# Designing a minibinder against MopA

The target is the molybdenum-pterin-binding protein MopA, from Pseudomonadota.

Target sequence: MTVIKIRIDFEGERYIGHGRIQLLELIGEHGSIAQAAKAMGMSYKRAWYLMDEFGAMFTDPLIERQHGGRGGGAAKLTPFGADLVRQYRNMEAQALSVFAKPLASIEKHLARPGKSDPKPAKKPPQSARA

Starting minibinder: DSYPREIELYLRYNGDYVDVRLEIRIRGQQFDIYFRLPASSRNILQDIVDDLLEYVRNPSRYAERNRRYFRRFRRFFRDDDDDFRFRRQ

The predicted pose of the binder on its target:
Amino acid sequence: MTVIKIRIDFEGERYIGHGRIQLLELIGEHGSIAQAAKAMGMSYKRAWYLMDEFGAMFTDPLIERQHGGRGGGAAKLTPFGADLVRQYRNMEAQALSVFAKPLASIEKHLARPGKSDPKPAKKPPQSARA
Amino acid sequence: DSYPREIELYLRYNGDYVDVRLEIRIRGQQFDIYFRLPASSRNILQDIVDDLLEYVRNPSRYAERNRRYFRRFRRFFRDDDDDFRFRRQ
Repeated sequence: MTVIKIRIDFEGERYIGHGRIQLLELIGEHGSIAQAAKAMGMSYKRAWYLMDEFGAMFTDPLIERQHGGRGGGAAKLTPFGADLVRQYRNMEAQALSVFAKPLASIEKHLARPGKSDPKPAKKPPQSARA
Repeated sequence: DSYPREIELYLRYNGDYVDVRLEIRIRGQQFDIYFRLPASSRNILQDIVDDLLEYVRNPSRYAERNRRYFRRFRRFFRDDDDDFRFRRQ
């Protein structure tokens, strides 16, 4: 099984990433920011700020409010918001397809269990503090 | 053998080009590959794959290249937690 996460950064601290797309997708599925936030294990307030910040990248809104919703967080994706989720998920699927052979080739060149004791280097810090 | 394969693909657009960090984890081993592509690429994923295949064929060539790019791209990977929440406990 292969898992892929894609993040695309633009100037001005704007980015499109897995977490933002997943939250947007869940908002569309639940019809509720609060329920989507619960599904991702975050507070409603955090989810609201993430979507506000994400939406500010674009000239078109990602989310529209639903009239007469049952309390906070009633929402629906705009056509643009739905298309953005779709395009990101298509990019993930395409990446999985084009990486299939290269990953298999890399895996065949890896040392096998019991041949030597490879110690994965816990080396380059993922979280650089530049 | 049931280890998931993980790919994290980071792209940073800089006008005429895009800086790429490709992080791959297979069988508990991690590979970090850095390179730069034209921003005008029509098929950026395939261009990335082409570079990965060259890395597989000639890893020592890429080791020198990666050291150079790693210093250049250190600030590119500032950790803003939104996309990596589930991995940062």

Every structure here is computed, and every effect comes from comparing predicted interfaces, not from measurement.

## Around the binder's sheet

The first mutant combines Y10E, V49I and R85M, and it is a poorer predicted binder than the parent sequence. Tyr10, on the binder's first strand, lies against the target's Arg7. Glutamate gives up that packing and puts a negative charge near the target's Asp9. In the binder's first helix, Ile49 touches the same target residues as valine (Val98, Phe99 and Pro102), although the binder's Leu52 loses Pro102. Binder position 85 has no steady contact in either form. Charge repulsion is a plausible cause, but the edits are not tested separately.

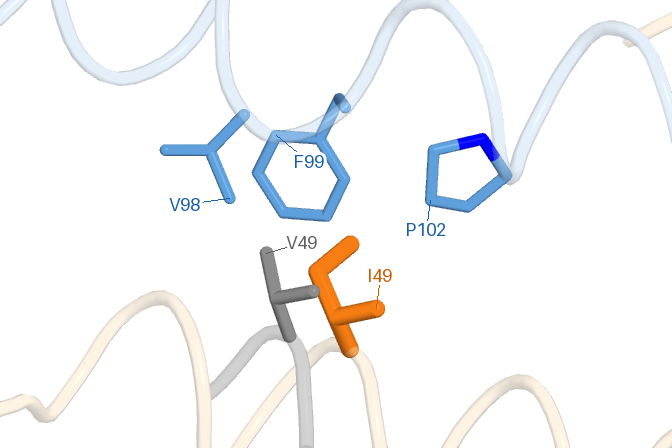
V49I beside the target's Val98, Phe99 and Pro102, with the old side chain in gray, the new one in orange and target residues in blue. These views use one predicted model apiece and draw its polar contacts as dashes; the text follows the consensus of the predictions, so the two can differ.

With L11P, E23V and L53A together, the predicted loss is large. The model can no longer place the binder with confidence, so there are no new contacts to read. In the parent sequence, Leu11 forms backbone hydrogen bonds with the target's Arg7 and Asp9 and rests on its Ile8. Leu53 touches the target's Pro102, while Glu23 has no regular partner. Proline lacks an amide hydrogen and fits poorly in a paired strand, which makes it the leading suspect, though the other edits may contribute.

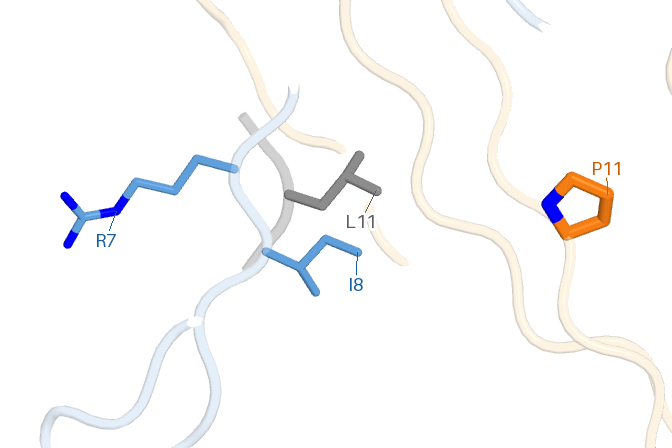
L11P, overlaid on the pose of the parent sequence, with the target's Arg7 and Ile8.

E23H, on the binder's second strand, is predicted to be tolerated, with no clear change. Neither glutamate nor histidine engages the target consistently. The pose shifts and the binder's Gln29 meets the target's Pro113, to no evident benefit. Neutral mutants like this one are not carried forward.

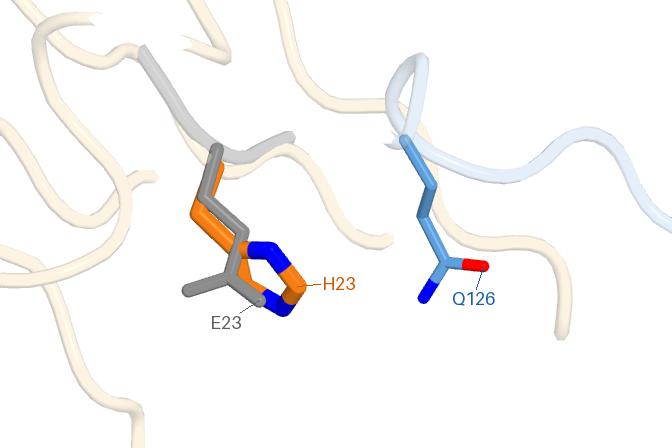
E23H, shown with the target's Gln126.

R12Q leaves the modelled interface about as good as before. On the binder's first strand, glutamine lies against the target's Asp9 just as arginine does, while the binder's Phe31 slips off the target's Ile106. The positive charge appears dispensable, even next to an acidic residue.

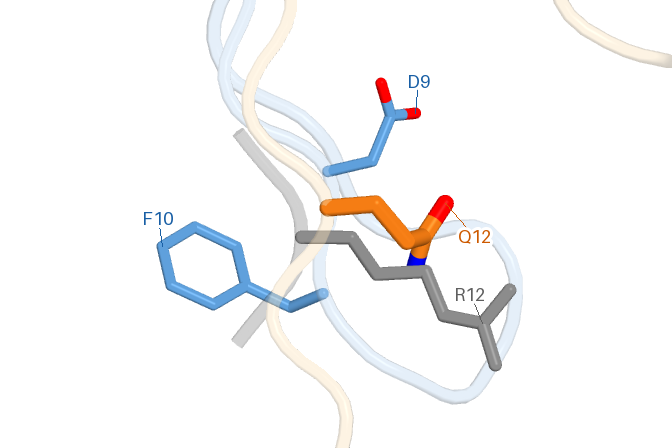
R12Q with the target's Asp9 and Phe10.

The mutant carrying R5N, E6P and F86H is less likely to bind, by the model. The binder's Arg5 begins the strand pairing, with backbone hydrogen bonds to the target's Met1 and Val3. It also contacts the target's Thr2 and Leu103 and forms a salt bridge with Glu107. Asn5 merely grazes Thr2, and Pro6, like the glutamate it replaces, only brushes the target's Val3. His86 loses the contact that phenylalanine makes with the target's Met40. The pose shifts, and the binder's Ile48 and Leu52 part from the target's Phe99 and Pro102, respectively. Asparagine and proline are both poor strand formers, so together they may fray this end of the pairing.

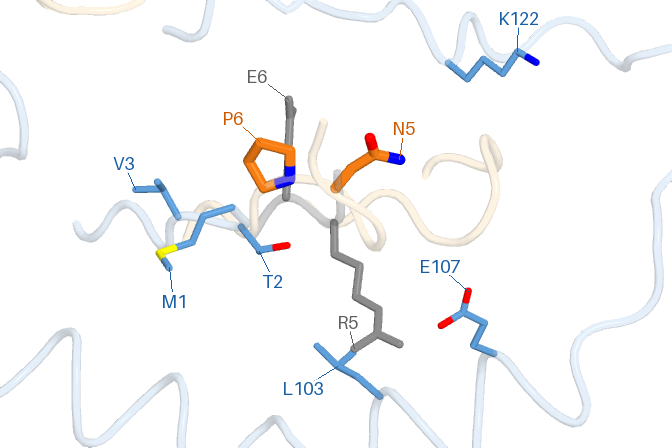
R5N and E6P, with target residues including Met1, Thr2, Val3, Leu103 and Glu107.

## The binder's helices and tail

When P4I, L22F and L45Q are introduced, the modelled interface deteriorates. Binder position 4 hardly reaches the target's Met1 in either form, and Phe22 keeps leucine's contact with the target's Phe99. Leu45, in the first helix, sits on the target's Gln94 and Ala95. Glutamine keeps Ala95 and hydrogen-bonds to the backbone of the target's Met91 and Ala95. As the pose shifts, the binder's Val56 gains the target's Ser105, but its Ile7, Ile26 and Asp83 lose the target's Phe99, Ile106 and Tyr15, respectively. A polar group may suit this largely nonpolar patch poorly, or the bulkier Phe22 may displace its neighbours. Either way, new hydrogen bonds do not guarantee a predicted gain.

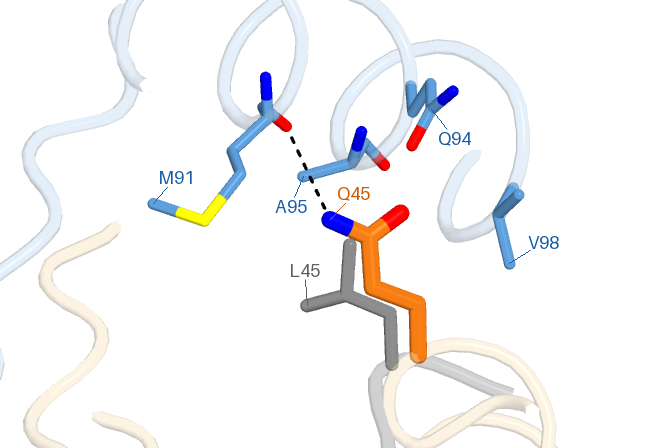
L45Q among the target's Met91, Gln94, Ala95 and Val98.

R75M brings neither a predicted gain nor a loss. This position in the binder's second helix has no lasting contact with the target as arginine or methionine, which probably explains the indifference. The binder's Phe31 again leaves the target's Ile106, at no apparent cost.

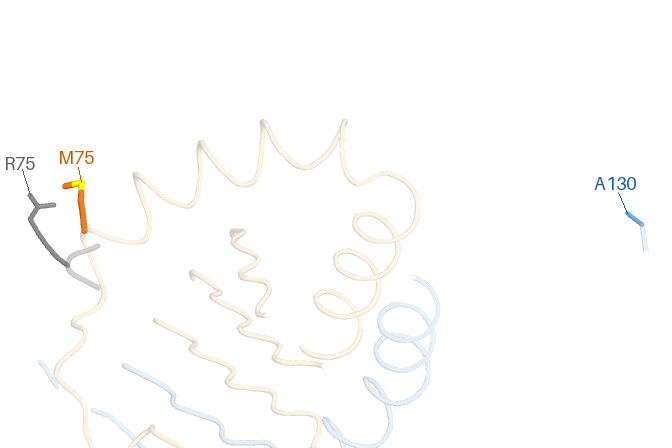
R75M, shown with the target's Ala130.

F84A is about as likely to bind as the parent sequence, by the model. Phe84 lies in the binder's tail without a steady hold on the target, and alanine has none either. Elsewhere, the binder's Phe31 and Asp83 lose the target's Ile106 and Tyr15, suggesting that neither contact is essential.

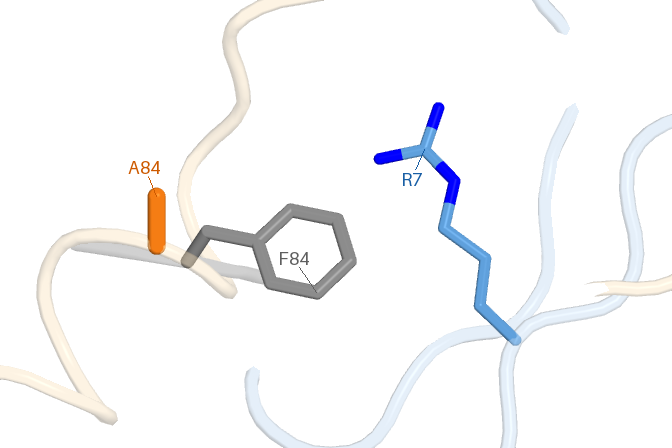
F84A, shown with the target's Arg7.

## The paired strand and the helices beside it

L9W is predicted to be severely damaging. The binder's Leu9 occupies the middle of the paired strand, where its backbone bonds to the target's Lys5 and Arg7 and its side chain meets Ile6. With tryptophan, the model finds no reliable binding arrangement. The likely reason is that the large ring cannot fit without forcing the strands apart, and this time a single edit is responsible.

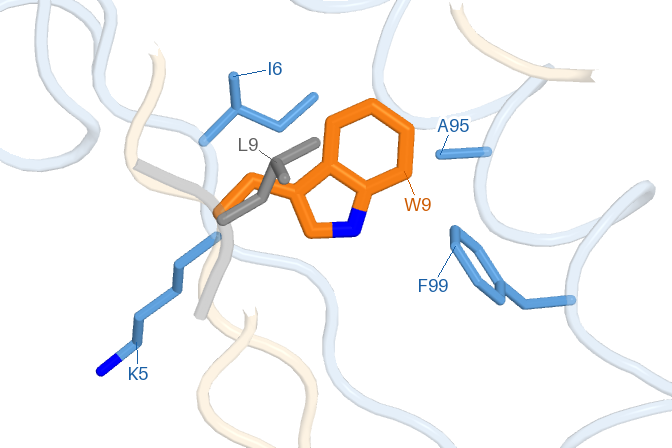
L9W with the target's Lys5, Ile6, Ala95 and Phe99.

The combination of L11A, R21Y and G28P makes little predicted difference. The binder's Ala11 loses leucine's contact with the target's Ile8 but preserves the backbone bonds to Arg7 and Asp9. Binder positions 21 and 28 make no regular contact before or after. In the shifted pose, the binder's Arg5 gains a hydrogen bond to the target's Thr2, and its Arg27 stops packing against the target's Glu107. Set beside the mutant containing L11P, this suggests that the backbone at position 11 matters more than the side chain.

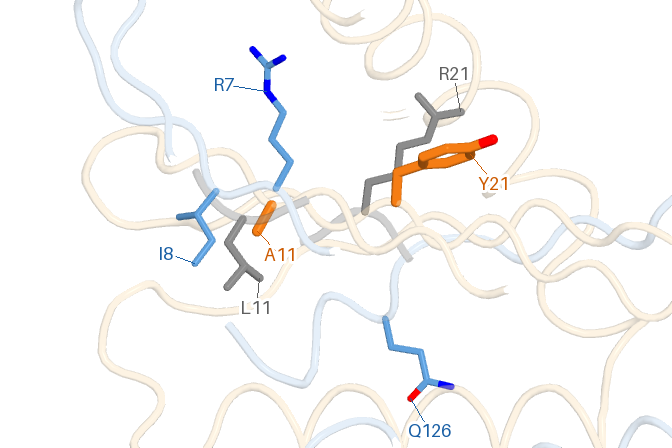
L11A and R21Y, with the target's Arg7, Ile8 and Gln126.

L45F is a better predicted binder. Where leucine reaches only the target's Gln94 and Ala95, the ring also touches Met91, Val98 and Ile6, spanning the target's helix and strand. The pose adjusts: the binder's Gln46 meets the target's Val98, its Arg5 meets Ala104, and its Arg27 bonds to the backbone of Leu110. Meanwhile, the binder's Ile26 and Phe31 lose the target's Ile106, and its Leu52 loses Phe99. Phenylalanine probably fills a hydrophobic hollow that leucine covers only partly, a reading consistent with the poorer prediction for the mutant containing L45Q. This mutant becomes the parent sequence.

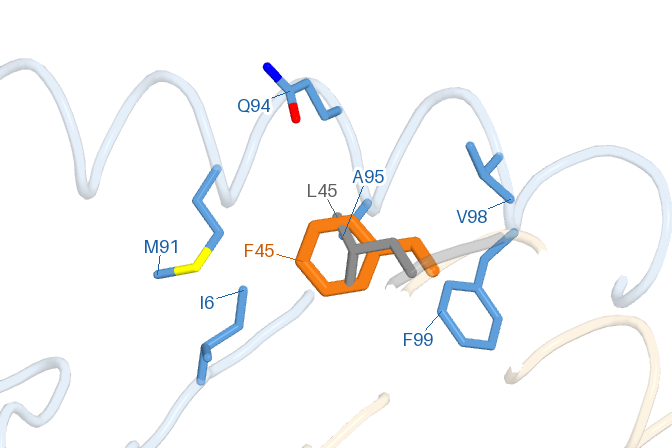
L45F with the target's Ile6, Met91, Gln94, Ala95, Val98 and Phe99.

Adding A63G leaves the prediction essentially unchanged, although the pose moves. Neither residue at this site in the binder's second helix holds on to the target. Glycine tends to destabilize helices, but no penalty shows at the interface.

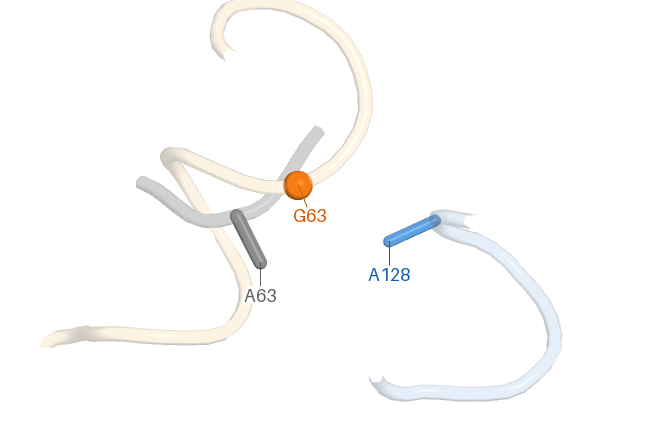
A63G, shown with the target's Ala128.

L9A gives a predicted loss. The binder's Ala9 retains the backbone bonds to the target's Lys5 and Arg7 but cannot reach Ile6. The pose shifts, and the binder's Ile7 loses the target's Thr2, its Arg5 loses Ala104, and its Arg27 trades the bond to Leu110 for a salt bridge with Glu107. New contacts from the binder's Phe45 and Leu53 to the target's Phe99 and Pro102 do not compensate. Together with L9W, this points to a size requirement: alanine seems to leave a gap where tryptophan overcrowds.

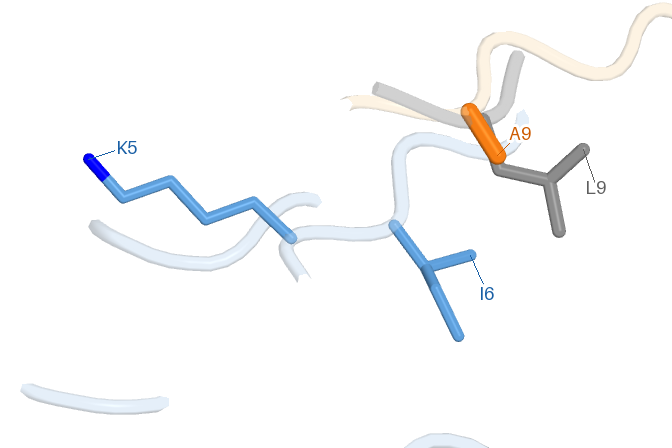
L9A beside the target's Lys5 and Ile6.

## Across the binder's strands

D32L is predicted to be neutral. Neither aspartate nor leucine at this position on the binder's third strand makes steady contact with the target, so the added hydrophobic surface apparently has nothing to bury itself against.

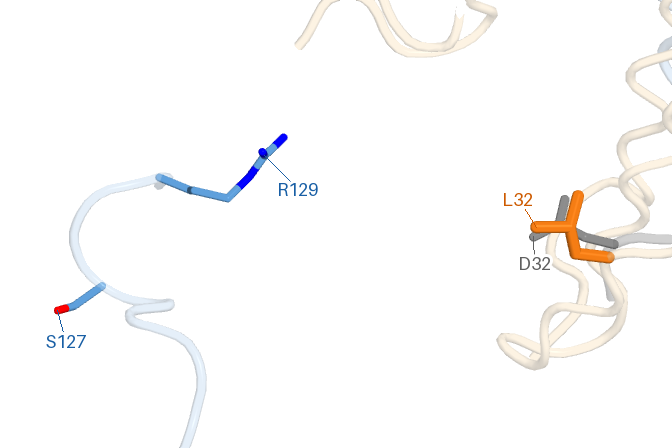
D32L, shown with the target's Ser127 and Arg129.

With R21K, the modelled interface holds level. The edit keeps the positive charge at a second-strand position that has no regular partner on the target. The pose shifts and the binder's Arg27 loses its bond to the backbone of the target's Leu110, without a clear penalty.

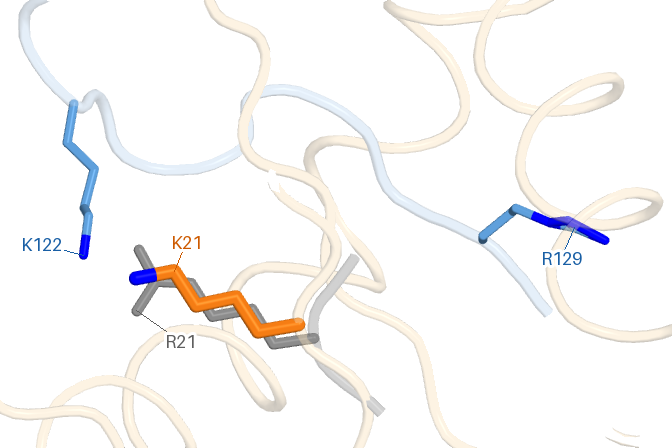
R21K, shown with the target's Lys122 and Arg129.

R5T, Q29F and S60E together are predicted to be advantageous. The binder's Thr5 keeps the backbone bonds to the target's Met1 and Val3 and the contact with Thr2, while giving up arginine's contacts with Leu103 and Ala104 and its salt bridge with Glu107. On the third strand, Gln29 bonds to the backbone of the target's Ala111 and touches Pro113, whereas Phe29 lies against Leu110 and Ala111. Binder position 60 stays uninvolved. The binder's Glu6 now rests on the target's Val3, and its Ile48 loses Phe99. Threonine favors strands, unlike the asparagine tried earlier, and Phe29 covers nonpolar surface. Either could explain the gain, but neither is isolated. All three edits are kept.

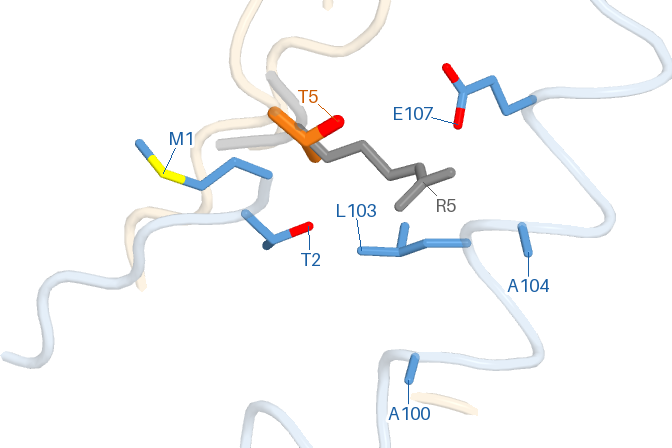
R5T with the target's Met1, Thr2, Ala100, Leu103, Ala104 and Glu107.

## The whole interface

The best design carries R5T, Q29F, L45F and S60E. It is a better predicted binder than the starting sequence, and its interface is modelled with confidence.

Final sequence: DSYPTEIELYLRYNGDYVDVRLEIRIRGFQFDIYFRLPASSRNIFQDIVDDLLEYVRNPERYAERNRRYFRRFRRFFRDDDDDFRFRRQ

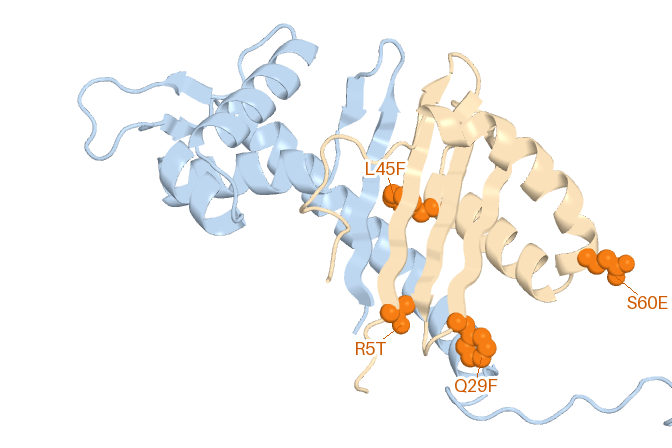
The final complex, with the target in pale blue, the binder in pale orange and the side chains that differ from the start as orange spheres.

The predictions favor a binder whose first strand, through positions 5, 7, 9, 11 and 13, pairs backbone to backbone with the target from Met1 to Asp9. Binder position 9 does best with leucine, a medium-sized hydrophobic residue, against the target's Ile6. Position 11 accepts alanine, and position 5 accepts threonine without the salt bridge.

They also favor hydrophobic cover along the target's helical surface. The clearest gain comes from phenylalanine at binder position 45, against the target's Ile6, Met91, Gln94, Ala95 and Val98. The binder's Ile7, Leu22, Ile24 and Val49 cover the region around the target's Phe99 and Leu103. Its Phe31, Leu52, Leu53 and Val56 meet the target's Ile106, and its Ile26 and Phe29 reach Leu110, although these contacts are not individually tested. Edits at positions without steady contact offer little on their own.

The predictions argue against a very large or very small residue at binder position 9. Less certainly, because the edits come in combinations, they disfavor proline in the paired strand, an acidic residue at position 10 near the target's Asp9, and a polar residue at position 45.